# Changing a nanobody against a Pseudomonas NIPSNAP family protein

The starting design is a 114-residue nanobody, and its target is a NIPSNAP family protein from Pseudomonas, possibly a single domain of it. At the outset, the nanobody has no reliably predicted position on the target. Every structure here is computed, and every verdict on binding is inferred from those structures without measurement.

Target sequence: MITCHVKYIVDPFQLPAFEAYSRQWIGLVTRMGGQHHGYFLPAEGANNIAYCLFSFPSLAAYEQYRRQAETDPECIAAVATATEQRFILSYERSFLKPLLG

Starting design: QVQLVESGGGLVQVGGSLRLSCVVSGSFIGANEYGWYRQAPGKRREMVADIGSRGATSYAGSVKGRFTISRDNAKKTSYLQMNNVKPEDTGVYYCRLEMLLSYWGQGTQVTVSS

Co-folded model of the target and the binder:
Amino acid sequence: MITCHVKYIVDPFQLPAFEAYSRQWIGLVTRMGGQHHGYFLPAEGANNIAYCLFSFPSLAAYEQYRRQAETDPECIAAVATATEQRFILSYERSFLKPLLG
Amino acid sequence: QVQLVESGGGLVQVGGSLRLSCVVSGSFIGANEYGWYRQAPGKRREMVADIGSRGATSYAGSVKGRFTISRDNAKKTSYLQMNNVKPEDTGVYYCRLEMLLSYWGQGTQVTVSS
């Protein structure tokens, strides 16, 4: 089991757009075989940092998900919207070993 | 639209050097990774090198010590320096940009002659 952690720097004036994007990706990751652990949006403190976590059985499974997403019309459309509206300013992916309870 | 254009391919003699470039155009988000892949005729496309947004690199065993990947963020460009080339390095070289999705260039031909 491998967990993908993504830290986002978001445009604080476009948080509703980032929320809509996040809801799409929960479904997209799940449809492509991942277990999504959710998005964590700004609440108190920094107003421009968000996180998400999702897991796959292996890095190989994660790679297959990435290859599938490259040609998936819903993934392409979601990323095109994010790129055009610029509500994601930067991000960083890390791959972690989950330790749950 | 994100587009990748490779250049710098051509004919090179065994033991020689060649530098490939990949220029990215269009809107893109920071925090990205470049990769170089190659495909010989009748073979699958294989990874050659990649470089992360913080500069961490990795290489296929067959090119380690001979090839160097680099990036210039101001120019939105990745480079592949190919030194001491061998006949098995012949193929079409593709640039990949890993962002929210992956993007590919159309490739540049490298031919190693003896």

Residues are numbered sequentially along each chain, without an antibody numbering scheme. Each mutant is made from, and compared with, the best design so far, called the template.

## L101->E

This change puts a negative charge in place of a CDR3 leucine, which has no defined contacts in the unplaced starting design. In short, the prediction is worse binding. The mutant also lacks a dependable pose, so contacts cannot explain the decline, and L101 stays.

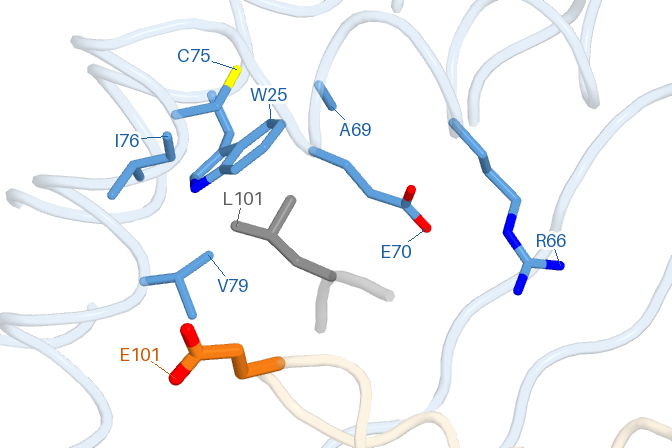
L101->E near target A69, C75, I76 and V79, with the old side chain gray, the new one orange and target residues blue. The close-ups each come from a single predicted structure, whose polar contacts are dashed; the text counts only contacts that most of the models share.

## L100->K

The neighboring CDR3 leucine, likewise without known partners, becomes a positively charged lysine. The predicted effect on affinity is detrimental. No settled pose emerges to show why, and the template keeps L100.

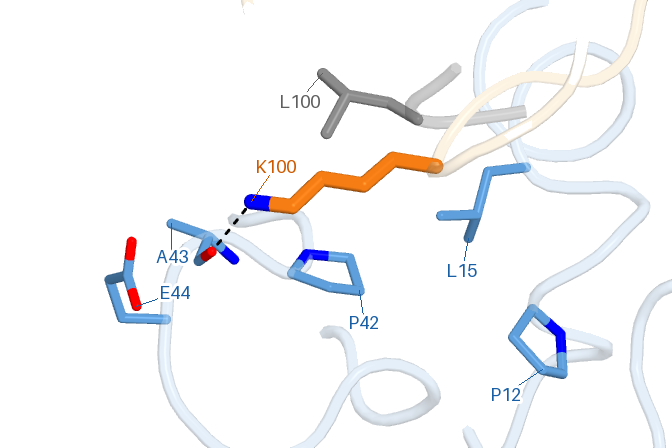
L100->K near target P12, L15, P42 and E44, with the old binder laid onto the new pose.

## N32->V

In CDR1, a polar asparagine with no established contacts becomes a branched, nonpolar valine. This is expected to leave affinity about as it is. The binder's position remains uncertain, and the change is not carried forward.

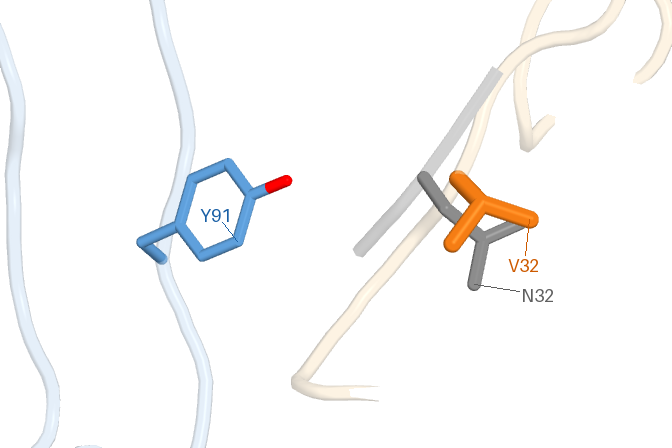
N32->V beside target Y91.

## I29->T and L100->I

CDR1 residue I29 becomes a smaller, polar threonine, while CDR3 residue L100 becomes its isomer isoleucine. Neither has assigned contacts in the template. With this pair, the binder's predicted hold on the target loosens. There is still no trustworthy pose, and either change could be responsible. Both are dropped.

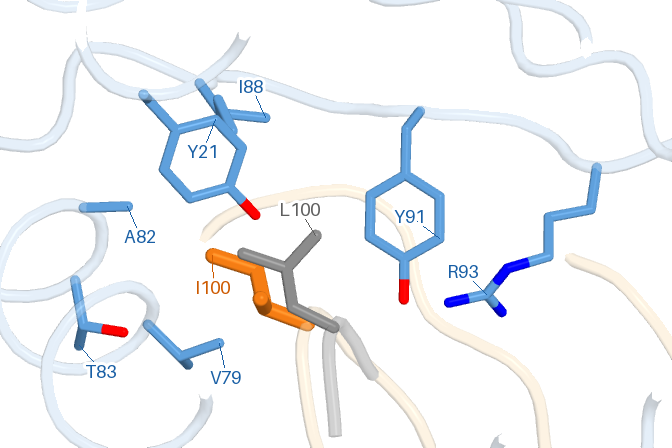
L100->I near target V79, I88 and Y91.

## A31->H

A small CDR1 alanine, with no known partner, gives way to a histidine ring. The model suggests that this enhances recognition of the target, and the mutant becomes the template.

The binder now has a credible pose. Its H31 lies against target strand residues S90 and Y91 and hydrogen-bonds to the backbone of Y91. An exposed strand backbone offers polar groups for a loop to pair with, which may help fix CDR1 in place.

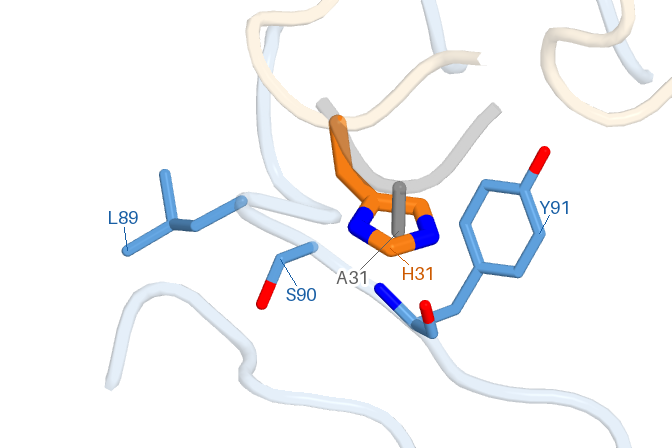
A31->H beside target L89, S90 and Y91.

## S102->Y

CDR3 residue S102, which rests against target E70, becomes a tyrosine. The computed effect on binding is favorable, and Y102 joins the template.

The larger side chain touches both R66 and E70 on a target helix. Binder E98 also gains packing and a hydrogen bond with target Y91. An aromatic ring can lie along the nonpolar stems of arginine and glutamate while leaving their charges exposed, so the gain plausibly reflects broader coverage of the helix and a better seated loop.

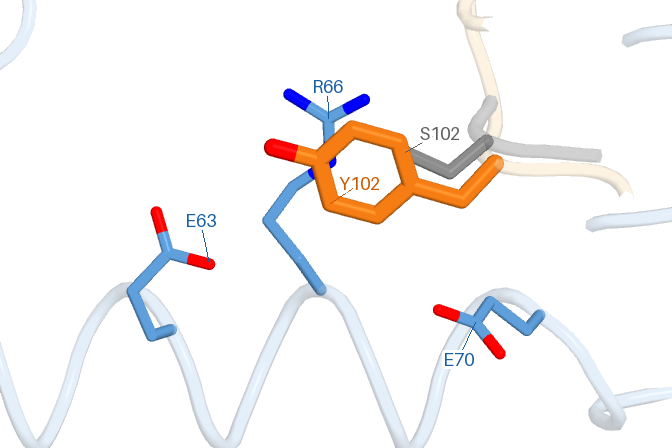
S102->Y near target E63, R66 and E70.

## L100->F

Binder L100 now nestles against target V79, I88 and Y91, and its backbone hydrogen-bonds to target R66, Y91 and R93. The change substitutes phenylalanine. Put briefly, much worse binding is predicted, and the template stands.

The mutant can no longer be placed with confidence. Phenylalanine is hydrophobic too, but its rigid ring may not fit the space leucine fills, and a shift here could disturb the backbone bonds as well.

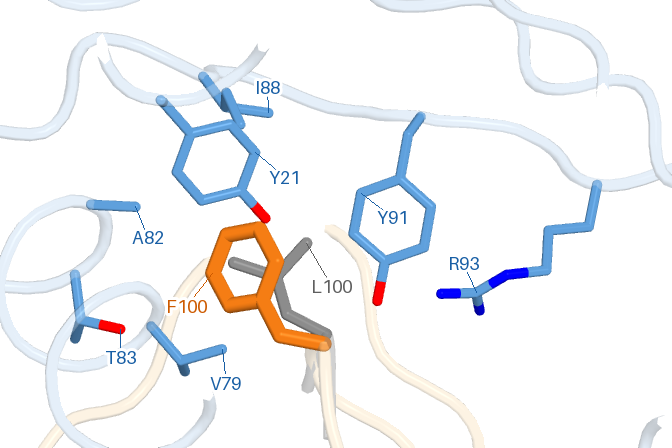
L100->F near target V79, I88, Y91 and R93.

## Y102->G

Glycine removes the binder side chain that covers target R66 and E70. The expected effect on affinity is strongly detrimental, so Y102 stays. The pose becomes uncertain, perhaps because the loop both loses its packing against the helix and grows more flexible.

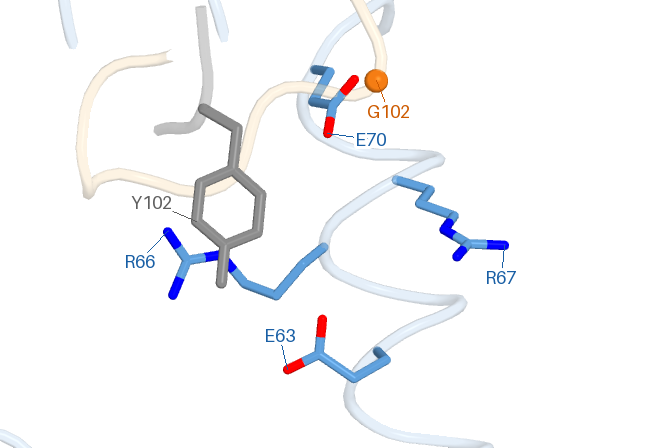
Y102->G near target E63, R66 and E70, with the mutant laid onto the earlier design's pose.

## Y102->K

The same tyrosine, lying on target R66 and E70, is exchanged for lysine. This is predicted to weaken affinity greatly, and the mutant, which has no reliable pose, is discarded. Lysine could in principle pair with target E63 or E70, but it would also approach the like charge of R66 and offers no flat face for packing.

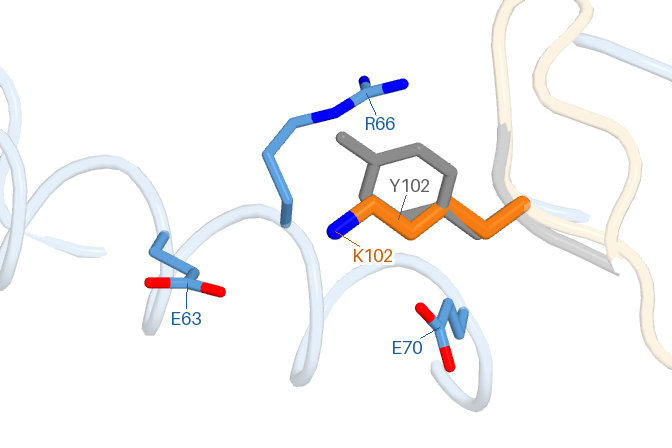
Y102->K near target E63, R66 and E70.

## Y102->L

Leucine puts a purely aliphatic side chain in place of the ring that contacts target R66 and E70. With it, the modelled hold on the target loosens sharply, and the template retains tyrosine.

Again the pose is lost. Hydrophobic bulk alone seems a poor match for this charged surface, whereas tyrosine combines a ring with a polar tip. Serine also supported a pose, so the ring is not essential, and the hydroxyl they share may matter.

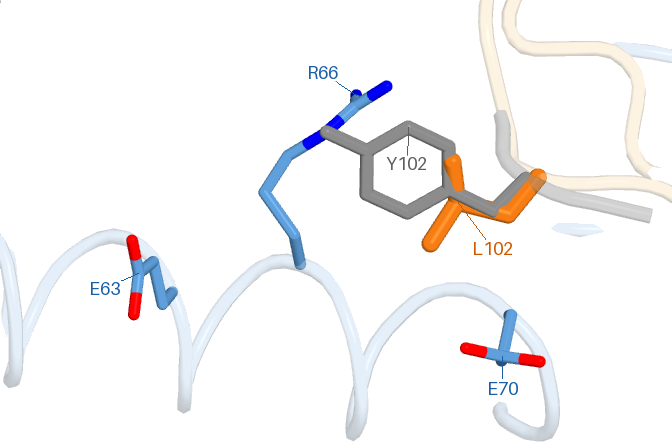
Y102->L near target E63, R66 and E70.

## F28->Q and L101->M

CDR1 residue F28, whose backbone hydrogen-bonds to target R86, becomes glutamine. CDR3 residue L101, seated against target A69, C75, I76 and V79, becomes methionine. The model suggests that the pair severely hinders recognition, and neither is kept.

No dependable pose remains. Flexible methionine may fill the nonpolar patch less snugly than leucine, but the loss of the aromatic ring at binder position 28 could equally be the cause.

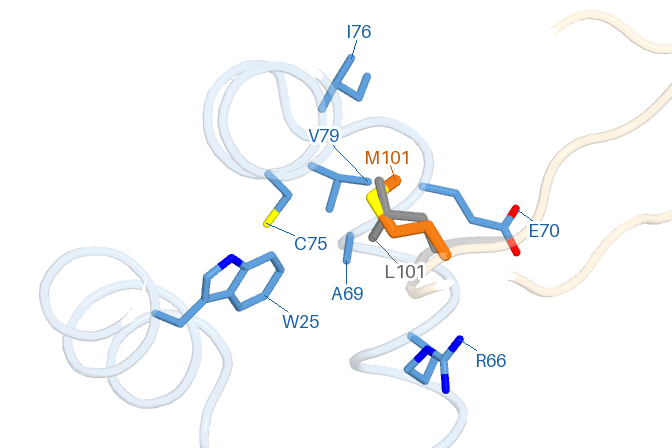
L101->M near target A69, C75, I76 and V79.

## F28->Y

This change adds a hydroxyl to binder F28, whose contact with target R86 runs through its own backbone. The predicted effect on binding is about neutral, and F28 stays. Y28 makes no persistent contact with the target, suggesting that the bond to R86 contributes little.

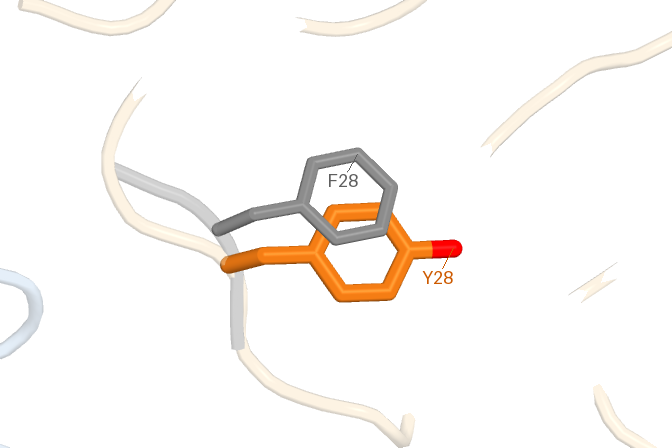
F28->Y, with no target residue close enough to be drawn.

## H31->G

Binder H31, which lies against target S90 and Y91, is reduced to glycine. The upshot is a prediction of much better binding, and this mutant becomes the template.

G31 only grazes target Y91, but its neighbors rearrange. Binder S27 gains a hydrogen bond to the backbone of target T83, and binder I29 moves from T83 onto target I88 and Y91. Meanwhile, the backbone of binder L100 loses its bonds to target Y91 and R93.

Size alone cannot explain this position, since histidine outperforms alanine. Histidine may help through contacts of its own, while glycine may allow a backbone conformation, difficult for either of the others, that seats CDR1 better.

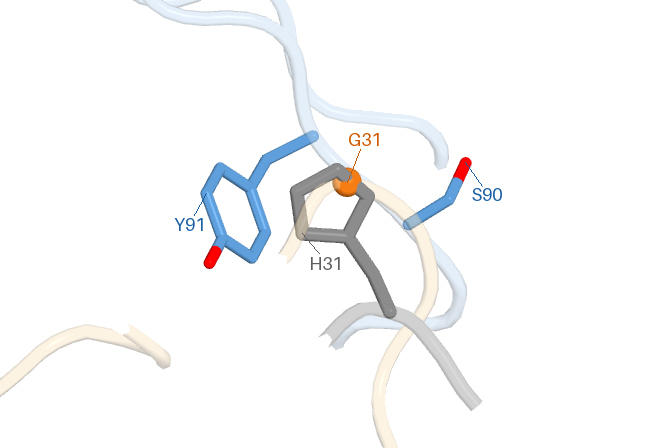
H31->G beside target S90 and Y91.

## L100->E and L101->F

Binder L100, which packs with target V79, I88 and Y91 and bonds through its backbone to R66, becomes glutamate. Binder L101, on target A69, C75, I76 and V79, becomes phenylalanine. The computed effect on affinity is heavily detrimental, and both leucines stay.

The mutant has no convincing pose. Burying a charge among nonpolar residues and crowding the adjacent patch with a ring are both plausible causes, which this mutant cannot separate.

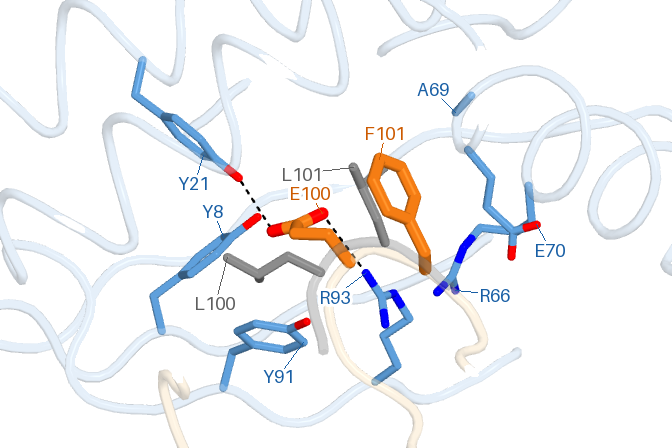
L100->E and L101->F near target Y21, R66, A69, Y91 and R93.

## G30->L

CDR1 residue G30 forms backbone-to-backbone hydrogen bonds with target L89 and Y91, and here it becomes leucine. Predicted affinity stays about the same, so the template keeps glycine.

L30 retains the bond to Y91 but not the one to L89. Elsewhere, the backbone of binder N32 bonds to target Y91, binder R96 forms a salt bridge with target E63, and binder Y102 also reaches E63. These gains may merely offset the loss.

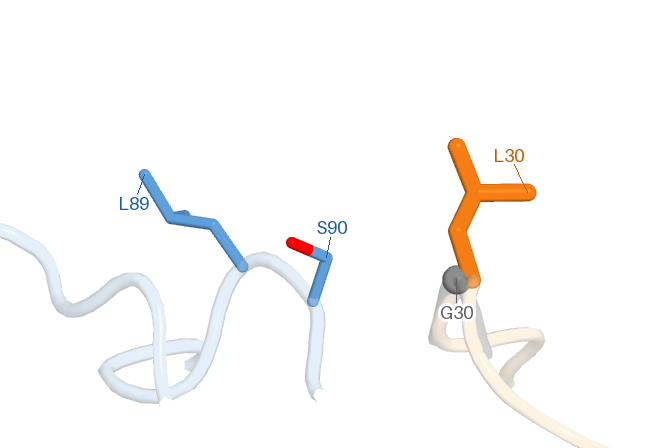
G30->L beside target L89 and S90.

## Y103->N

CDR3 residue Y103, which only brushes target V79, becomes asparagine. With this change, the binder's predicted grip loosens greatly, and Y103 is retained.

The pose is no longer reliable, a result that so slight a contact does not explain. The ring may instead support the shape of CDR3 from within the nanobody.

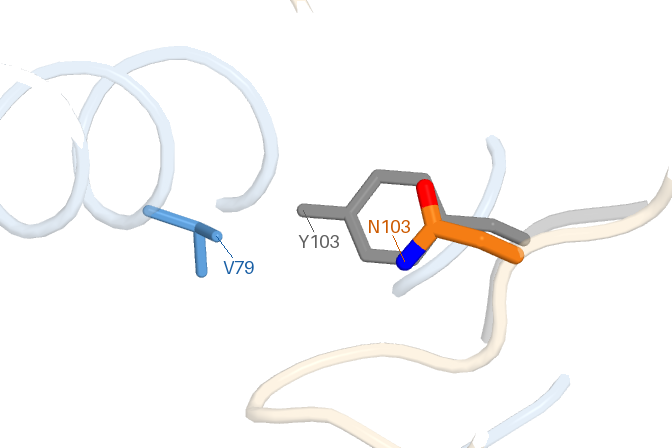
Y103->N near target V79.

## G30->P and G52->K

Binder G30, bonded to the backbone of target L89 and Y91, becomes proline. CDR2 residue G52, which has no lasting target contact, becomes lysine. The model suggests that together they enhance recognition, and both enter the template.

P30 keeps the backbone bond to Y91, while the bond to L89 disappears, as does the one between binder S27 and target T83. K52 makes no consistent contact. These contacts do not account for the gain. Proline might stiffen CDR1 in a useful shape, or lysine might act indirectly, but neither is tested alone.

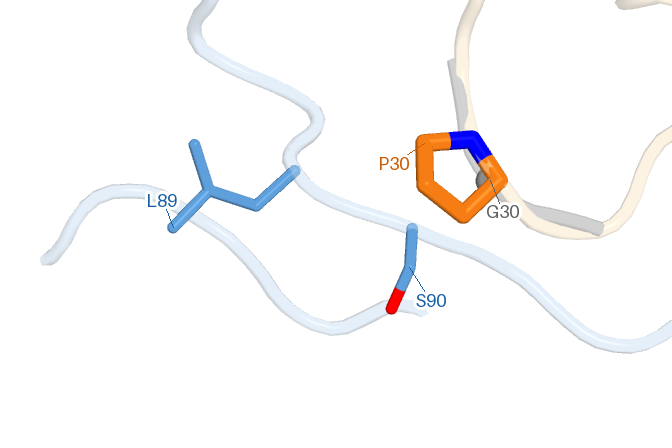
G30->P beside target L89 and S90.

## The resulting design

The best design overall carries G30->P, A31->G (by way of histidine), G52->K and S102->Y. It is predicted to bind far better than the start, with a confidently modelled interface.

Final design: QVQLVESGGGLVQVGGSLRLSCVVSGSFIPGNEYGWYRQAPGKRREMVADIKSRGATSYAGSVKGRFTISRDNAKKTSYLQMNNVKPEDTGVYYCRLEMLLYYWGQGTQVTVSS

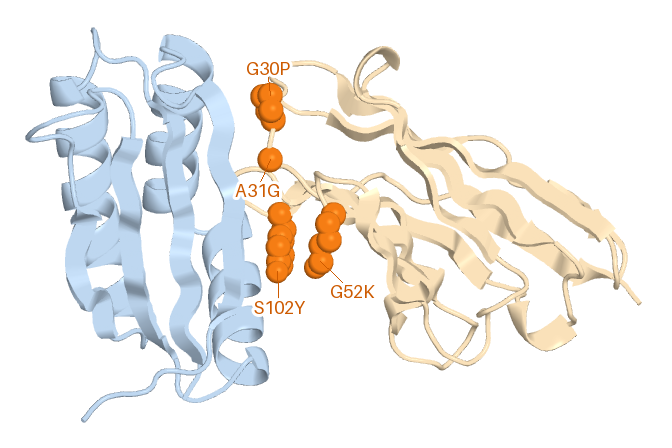
The whole final complex, with the target pale blue, the binder pale orange and side chains that differ from the start as orange spheres.

## What this target wants from a binder

The predictions favor a hydrophobic center supplied by CDR3. Binder L100 sits on target V79, I88 and Y91, and binder L101 on target A69, C75, I76 and V79. Leucine is the preferred side chain at both. Every mutant altering either fares worse, although several carry a second change.

Around that center, the predictions favor polar partners for the target's charges. Binder Y102 covers target E63, R66 and E70 and hydrogen-bonds to E63. Binder E98 forms salt bridges with target R66 and R93 and hydrogen-bonds to Y91. Binder R96 pairs with target E63, binder R54 pairs with target E92, and framework W104 hydrogen-bonds to target E70. Of these positions, only 102 is tested by substitution, and tyrosine does best.

Along the target strand, the favored CDR1 packs I29 against target Y91 and bonds to its backbone through position 30, while S27 rests on target T83. Glycine does best at binder position 31, and proline at 30 is favored in company with K52.

The predictions argue against charge at binder position 100 or 101, phenylalanine at 100, and glycine, lysine or leucine at 102. They also favor keeping binder Y103, even though it has little direct contact with the target.